The starting design is an antibody Fv set against a mostly helical surface of the bacterial S23 ribosomal protein.

Target: MRSHRQLTVWQRAIELAFAIYDLTKHFPPDEHFGLTSQLRRAAVSIPSNIAEGQSRDTRGEFRHFLGISRGSLAELQTQLVLAKGLHLGDPTAIDNCESLATEVTLMLIALQNSLPKQ

Starting design: VH: DVQLQESGPSLVKPSQTLSLTCSVTGDSIRFIQLSWIRKFPGNRLEYMGYVFLFGYRYYNPSLKSRISITRDTSKNQYYLDLNSVTTEDTATYYCANTMRQYWGQGTLVTVSA VL: DIVLTQSPATLSVTPGNSVSLSCRASQSVDNDLHWYQQKSHESPRLLIKFASLRASGIPSRFSGSGSGTDFTLSINSVETEDFGMYFCQQEFDEYYTFGGGTKLEIK

A model of the two together, with the target as the first chain:
Amino acid sequence: MRSHRQLTVWQRAIELAFAIYDLTKHFPPDEHFGLTSQLRRAAVSIPSNIAEGQSRDTRGEFRHFLGISRGSLAELQTQLVLAKGLHLGDPTAIDNCESLATEVTLMLIALQNSLPKQ
Amino acid sequence: DVQLQESGPSLVKPSQTLSLTCSVTGDSIRFIQLSWIRKFPGNRLEYMGYVFLFGYRYYNPSLKSRISITRDTSKNQYYLDLNSVTTEDTATYYCANTMRQYWGQGTLVTVSA
Amino acid sequence: DIVLTQSPATLSVTPGNSVSLSCRASQSVDNDLHWYQQKSHESPRLLIKFASLRASGIPSRFSGSGSGTDFTLSINSVETEDFGMYFCQQEFDEYYTFGGGTKLEIK
């Protein structure tokens, strides 16, 4: 059974993924295999690794998968900087995605800190 | 854009069940977290309960024996039922998605004989 | 339940001056502390999320600080539209709670 913190961060990560798909829906076709694909892959990876960590046997494995989610967040944030600088997508939508990414990062740190070490 | 609107009776007698509806337009309630929040006459706010994706529900412990939050995805509506009301349940009731900050306008419910 | 205690209960201020509102939690809520404004006849409005992140569209005169148990909402150069109620709210525990509120009123 999922804990409240796990459900909350997972749900926020799902919201981020939806926002990324909405943002990239209007990217030019030239980006189909570029930033569109990269942003969507990073966005899906975040909630996927939260869920994967939950299914593992140990707290160390869970913390490891949360670390993978944080890595995908950093990747996604970098890609949003690129999208903004290249004027891809709606700037307000990019700002919203950046805000959501920051929120998920804070929640992941809190979740990692709540896990007993070893 | 997503809009939330509360509806229901403005007057309820003590010991009855208070029943409110939150109607949602602009998105499917399958993908929206819903919260019920109320404001008492003294301007105190109370988080009553909320629903996550997949139907996980969390109710305020002080209300747990009296509160029920349900939904009908075909009508795109959420429902609040609060049993055995007293005059202390007089409040303005809001439905909200606090993750994305969509709020209804609120509906005043007065509990009196 | 996590109790959030706000002080002062009422704060009178002349527009143009700055104020600080306090919220103290009965146990640590890390950074899961949020600030709302509510004006008469309006729904609550999120100002600050996670102690210090301004919500979308919130003017920079609003700022938040703190972590753990002690949190502050600061309003620099209060404007006439800022009068109303201010609430802190925690989402650390699954049983979310609001503080009792601070009323900001014109002096």

Heavy Phe52 lies against target His4, Leu7, Thr8 and Gln11, while light Phe50 covers target Glu103, Leu106 and Met107. Binder residues are marked heavy or light and numbered sequentially along each chain; unmarked residues are the target's. All structures and outcomes here come from a model's computations and have not been confirmed by measurement. Each round alters the parent, the best design so far.

What happens with heavy F52Y and light Y96F?

Prediction: The design ranks far lower, and the parent stays. Heavy Phe52 gains a hydroxyl, while light Tyr96, which packed on His4, loses one. The model cannot place the variant reliably, so the cause is unclear.

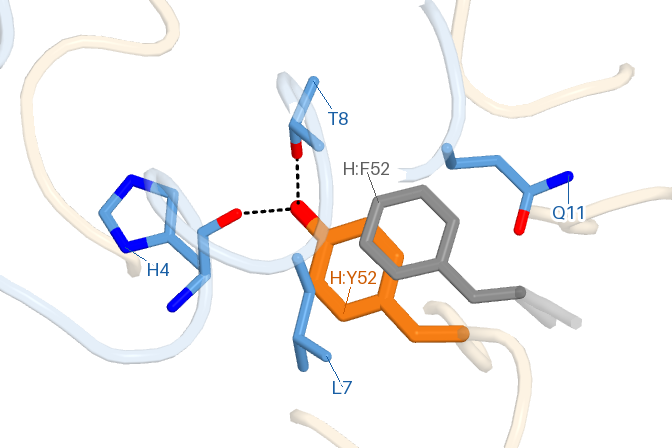
Heavy F52Y near target His4, Leu7, Thr8 and Gln11, with the old side chain gray, the new one orange and target residues blue. These views use one predicted model apiece and draw its polar contacts as dashes; some don't hold up in repeat predictions, and the text doesn't count them.

How do heavy I32S and light D32I fare?

Prediction: They rank higher and become the parent. Neither old residue held a steady contact; now heavy Ser32 grazes Glu15 and light Ile32 grazes Ala110. The binder shifts, heavy Tyr50 hydrogen-bonds to Gln11, and heavy Phe52 trades Leu7 and Thr8 for Ile14. This reseating may matter more than either faint contact.

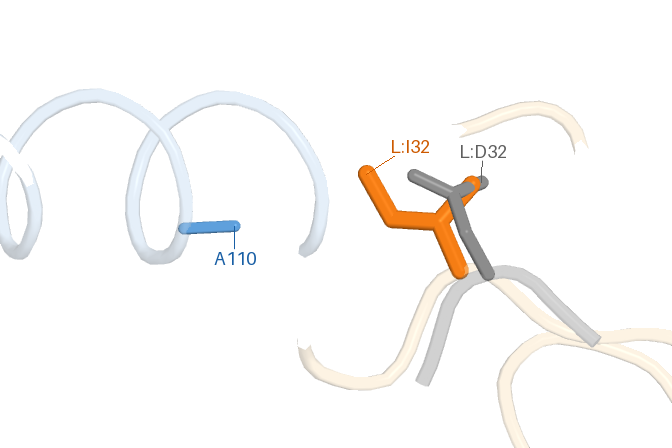
Light D32I beside target Ala110.

What follows from light F50I, F92E and Y96D?

Prediction: The ranking falls far below the parent's. Aromatic rings that met the Leu106 patch, Arg5 and His4 are all removed, and two acids come in. No dependable binding geometry emerges to separate their effects.

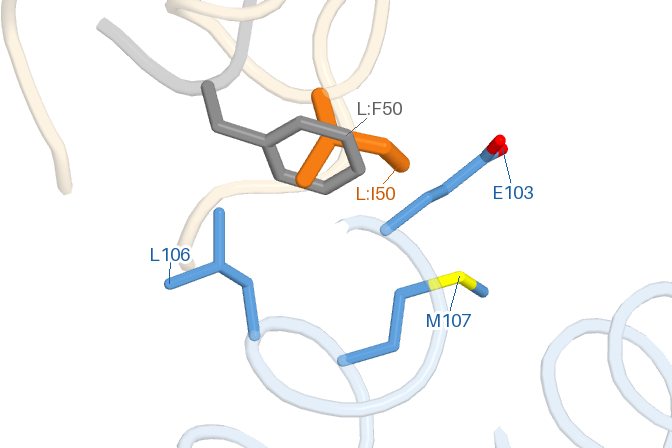
Light F50I with target Glu103, Leu106 and Met107.

Where do heavy R100K and light F50T land?

Prediction: Far lower, so both are dropped. Light Thr50 keeps Glu103 but loses Leu106 and Met107, suggesting that this greasy patch needs a large nonpolar partner. Heavy Lys100 gives up only a faint touch on Asn96.

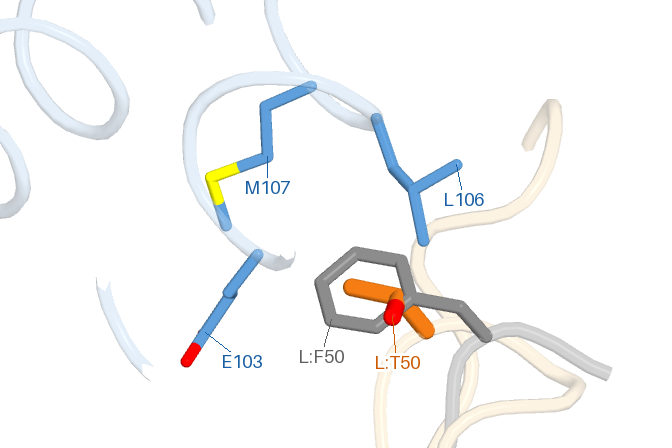
Light F50T facing target Glu103, Leu106 and Met107.

What about heavy M99R with light F92Y?

Prediction: This pair ranks higher and is carried forward. Light Tyr92 adds hydrogen bonds to the existing packing on Arg5, and light Asp30 gains one to Asn113. Heavy Arg99 packs on Arg12 and Glu15 as methionine did; the nearby acid may offset repulsion from Arg12. Neither change can be credited alone.

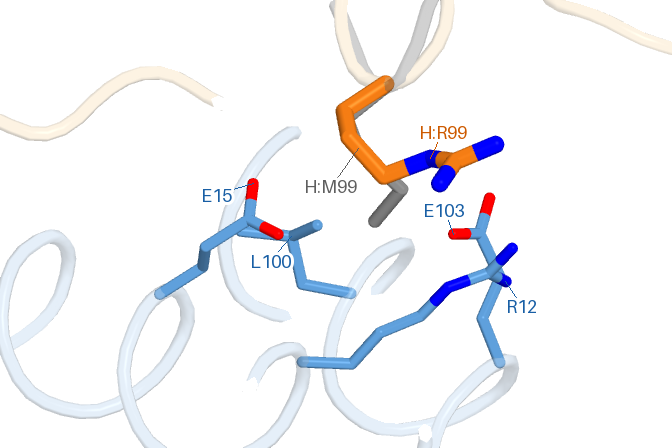
Heavy M99R among target Arg12, Glu15, Leu100 and Glu103.

How does the design respond to heavy F52I and light L53I?

Prediction: It ranks lower, and the parent stands. Heavy Ile52 keeps Gln11 but loses Glu15, and heavy Tyr50 lets go of Gln11. Light Ile53 skims Thr102 and Leu106 just as leucine did, making the missing ring the likelier cause.

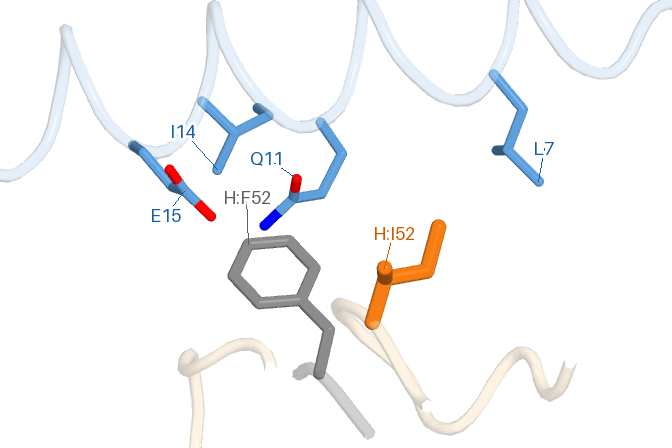
Heavy F52I with target Leu7, Gln11, Ile14 and Glu15.

What comes of heavy L53V, heavy R99L and light D30E?

Prediction: A lower rank, so none is kept. The shorter heavy Val53 meets Gln11 instead of Phe18. Heavy Leu99 removes the like-charge pairing with Arg12 but loses Glu15, while light Glu30 preserves the Ala110 and Asn113 contacts. The heavy-chain losses plausibly account for the drop.

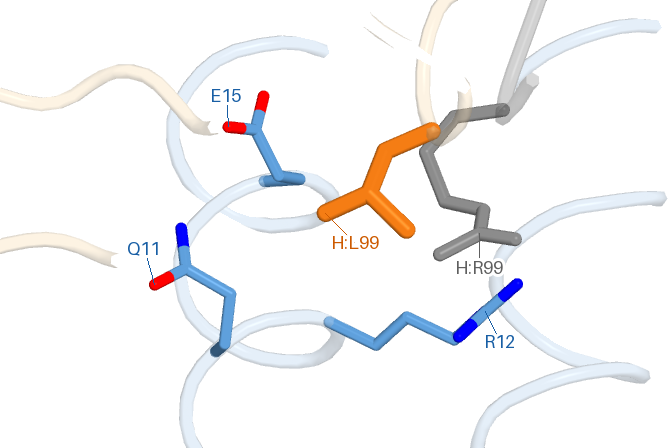
Heavy R99L near target Gln11, Arg12 and Glu15.

Suppose heavy R99G joins heavy R100Y. What then?

Prediction: The rank is about level, and the parent is retained. Heavy Gly99 gives up Arg12 and Glu15, but heavy Thr98 takes over both, which may compensate. Heavy Tyr100 leaves Asn96, and light Glu91 loses its salt bridge to Arg12.

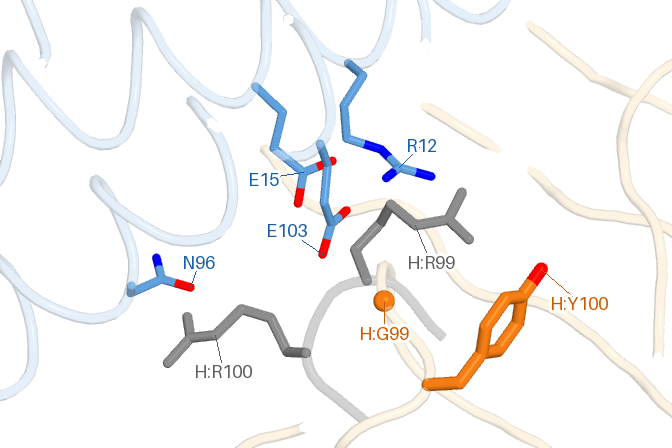
Heavy R99G and R100Y with target Arg12, Glu15, Asn96 and Glu103.

How do heavy R100N and light Y92Q compare with the parent?

Prediction: They rank far lower and are discarded. Light Gln92 loses tyrosine's packing and hydrogen bonds with Arg5, and heavy Asn100 loses Asn96 as the binder moves. Since the previous round tolerated losing heavy Arg100, suspicion falls more on the light-chain change.

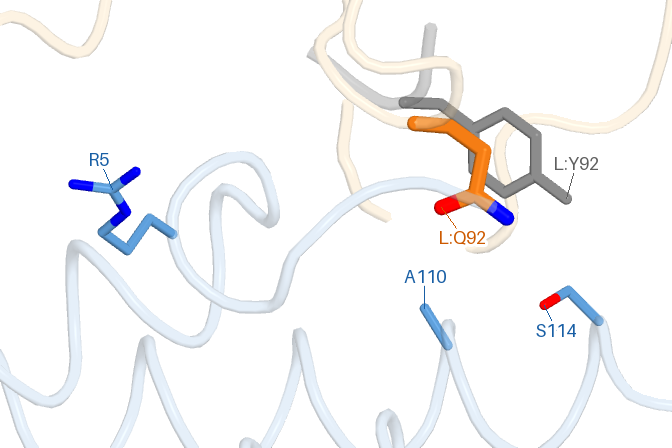
Light Y92Q with target Arg5, Ala110 and Ser114.

What is the effect of light I32M, L53H and E91Q?

Prediction: The parent stays, as these rank far lower. Neutral light Gln91 cannot keep the salt bridge to Arg12. Light Met32 packs on Met107 instead of Ala110, light His53 settles against Leu106, and light Asp30 loses Asn113. That salt bridge also vanished with heavy R99G and R100Y at no net cost, so it may not be the whole explanation.

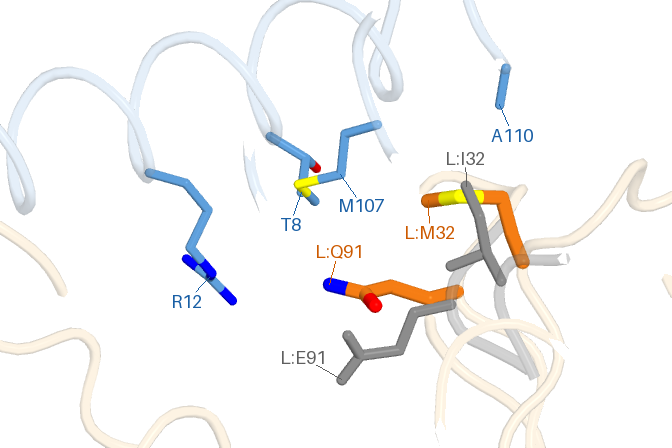
Light I32M and E91Q near target Thr8, Arg12, Met107 and Ala110.

What do heavy F31R, heavy Y56I and light L53I do?

Prediction: Together they rank higher, giving a new parent. Heavy Arg31 still packs on Phe18 and adds a salt bridge to Asp22, a plausible gain from a long side chain with a charged tip. Heavy Ile56 keeps Trp10 and exchanges Leu7 and Gln11 for Arg5, while light Ile53 remains peripheral. Heavy Arg99 now hydrogen-bonds to Gln11, and light Tyr92 leaves Arg5.

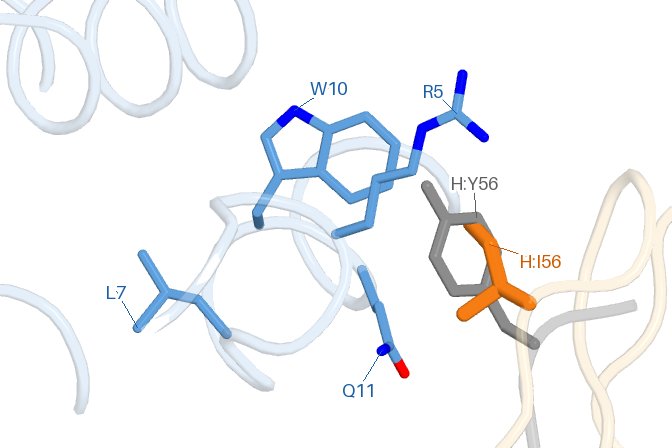
Heavy Y56I with target Arg5, Leu7, Trp10 and Gln11.

Where do light Y92F and Y96L leave the design?

Prediction: At much the same rank, so neither is adopted. Light Phe92 rests more fully on Ala110 and Ser114. Light Leu96 cannot make tyrosine's hydrogen bond to Thr8, but new backbone-mediated bonds from light Glu91 and light Asp93 to Thr8 may make up for it.

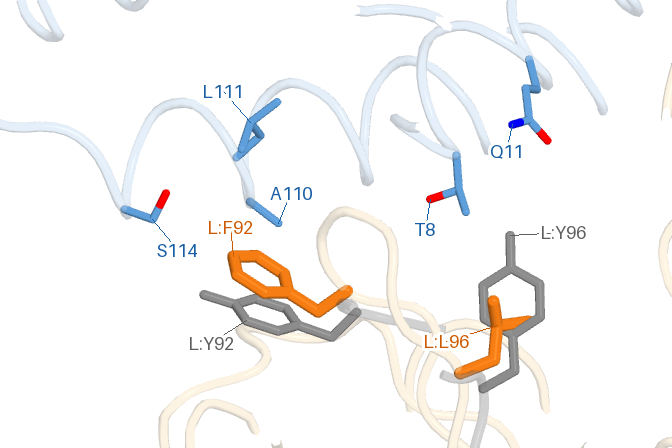
Light Y92F and Y96L with target Thr8, Gln11, Ala110, Leu111 and Ser114.

And light N31M with light Y96F?

Prediction: The ranking hardly moves, and the parent remains. Light Met31 loses a marginal touch on Leu106, and light Phe96 swaps the Thr8 hydrogen bond for packing on His4. That hydroxyl appears dispensable here, hinting that heavy F52Y was the problem in the first round, although the parent has since changed.

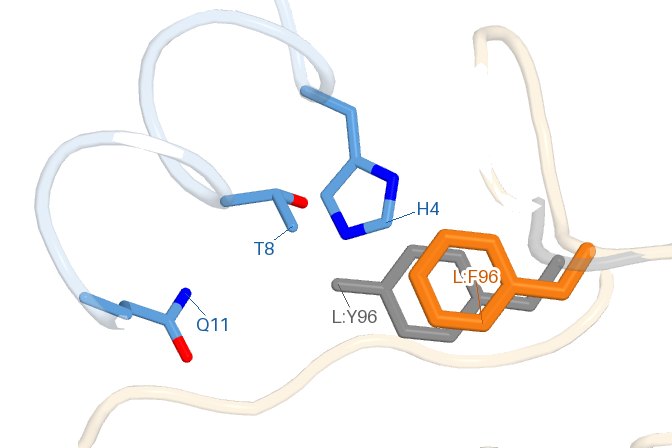
Light Y96F near target His4, Thr8 and Gln11.

How do heavy R31N, light Y92V and light Y96R turn out?

Prediction: They rank far below the parent, which is kept. Heavy Asn31 reaches neither Phe18 nor Asp22. Light Arg96 hydrogen-bonds to Gln11 but brings positive charge near Arg12, and light Val92 makes a backbone bond to Thr8. The binder shifts and heavy Ile56 loses Arg5 and Trp10; the new polar contacts apparently cannot repay these losses.

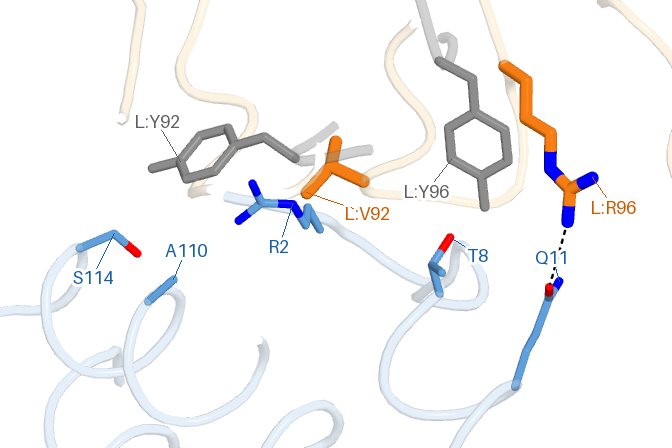
Light Y92V and Y96R with target Arg2, Thr8, Gln11, Ala110 and Ser114.

What results from heavy L53Y, heavy Y58R and light Y92F?

Prediction: A far lower rank, with nothing carried forward. Heavy Tyr53 extends its packing from Phe18 to Ile14 and Glu15, heavy Arg58 brushes Leu7 instead of Gln6, and light Phe92 meets Arg5. Heavy Arg99 loses packing on Gln11 and light Glu91 on Thr8, but the contacts do not explain so large a fall.

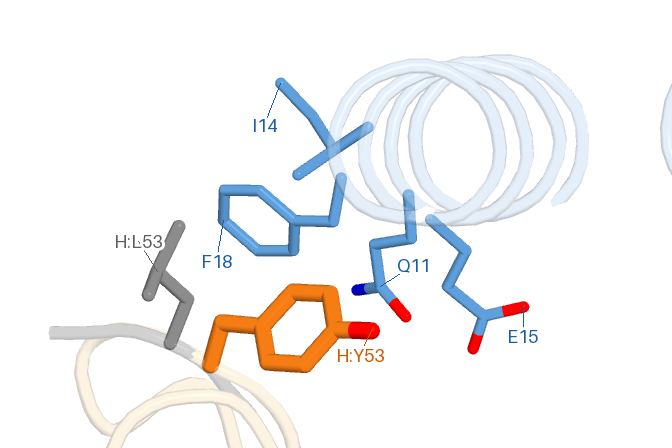
Heavy L53Y against target Gln11, Ile14, Glu15 and Phe18.

What if heavy R99K accompanies light F50K?

Prediction: The variant ranks far lower and is set aside. Heavy Arg99 had bonded to Gln11 and Glu15, and light Phe50 had covered Leu106 and Met107. The new placement is too uncertain to read, though a charge on that nonpolar patch is a plausible liability.

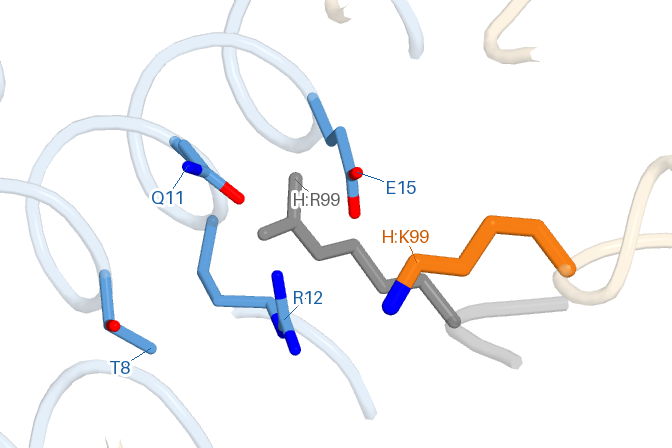
Heavy R99K with target Thr8, Gln11, Arg12 and Glu15.

How does heavy R99E perform alongside light K49H?

Prediction: It leaves the parent in place, ranking far lower. Heavy Glu99 gains a salt bridge to Arg12 but sits near the acids Glu15 and Glu103. Light His49 loses lysine's bonds to Ser99 and Glu103, and the binder shifts. Both changes probably worsen the charge match.

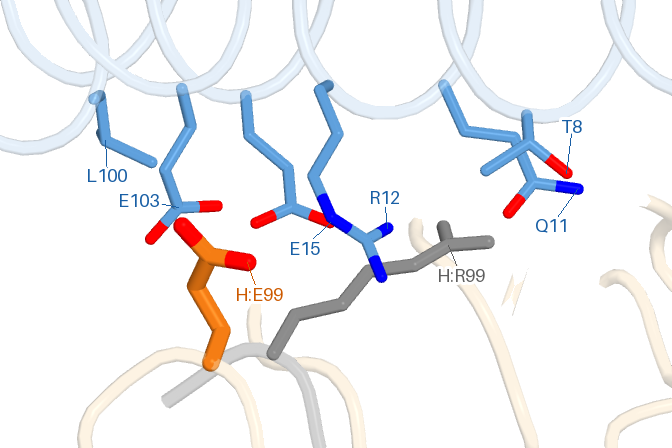
Heavy R99E among target Thr8, Gln11, Arg12, Glu15, Leu100 and Glu103.

The best design carries heavy F31R, I32S, Y56I and M99R with light D32I, L53I and F92Y. It ranks far higher than the start, and its interface is predicted with confidence.

Final design: VH: DVQLQESGPSLVKPSQTLSLTCSVTGDSIRRSQLSWIRKFPGNRLEYMGYVFLFGIRYYNPSLKSRISITRDTSKNQYYLDLNSVTTEDTATYYCANTRRQYWGQGTLVTVSA VL: DIVLTQSPATLSVTPGNSVSLSCRASQSVDNILHWYQQKSHESPRLLIKFASIRASGIPSRFSGSGSGTDFTLSINSVETEDFGMYFCQQEYDEYYTFGGGTKLEIK

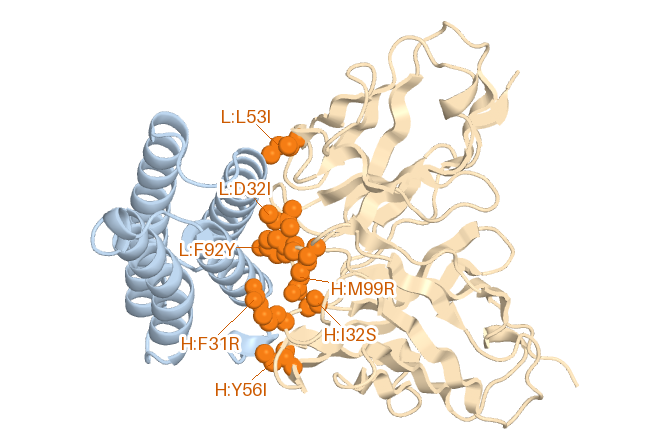
The whole final complex, with the target pale blue, the binder pale orange and side chains differing from the start as orange spheres.

The predictions favor a binder that spans both target patches, though bundled changes leave individual contributions uncertain. On one side, they favor aromatics at heavy 50 and 52 against Gln11, leucine at heavy 53 against Phe18, and arginine at heavy 31 reaching Asp22. Arginine at heavy 99 suits Gln11 and Glu15, although a glycine variant holds level.

On the other side, they favor phenylalanine at light 50 over Leu106 and Met107, isoleucine at light 32 by Ala110, lysine at light 49 for Glu103, and acids at light 30 and 91 for Asn113 and Arg12. An aromatic is preferred at light 92, while light 96 tolerates phenylalanine or leucine. The changes to avoid are replacing the phenylalanine at light 50 or heavy 52, shortening heavy 31, and placing an acid at heavy 99 or a charge at light 96.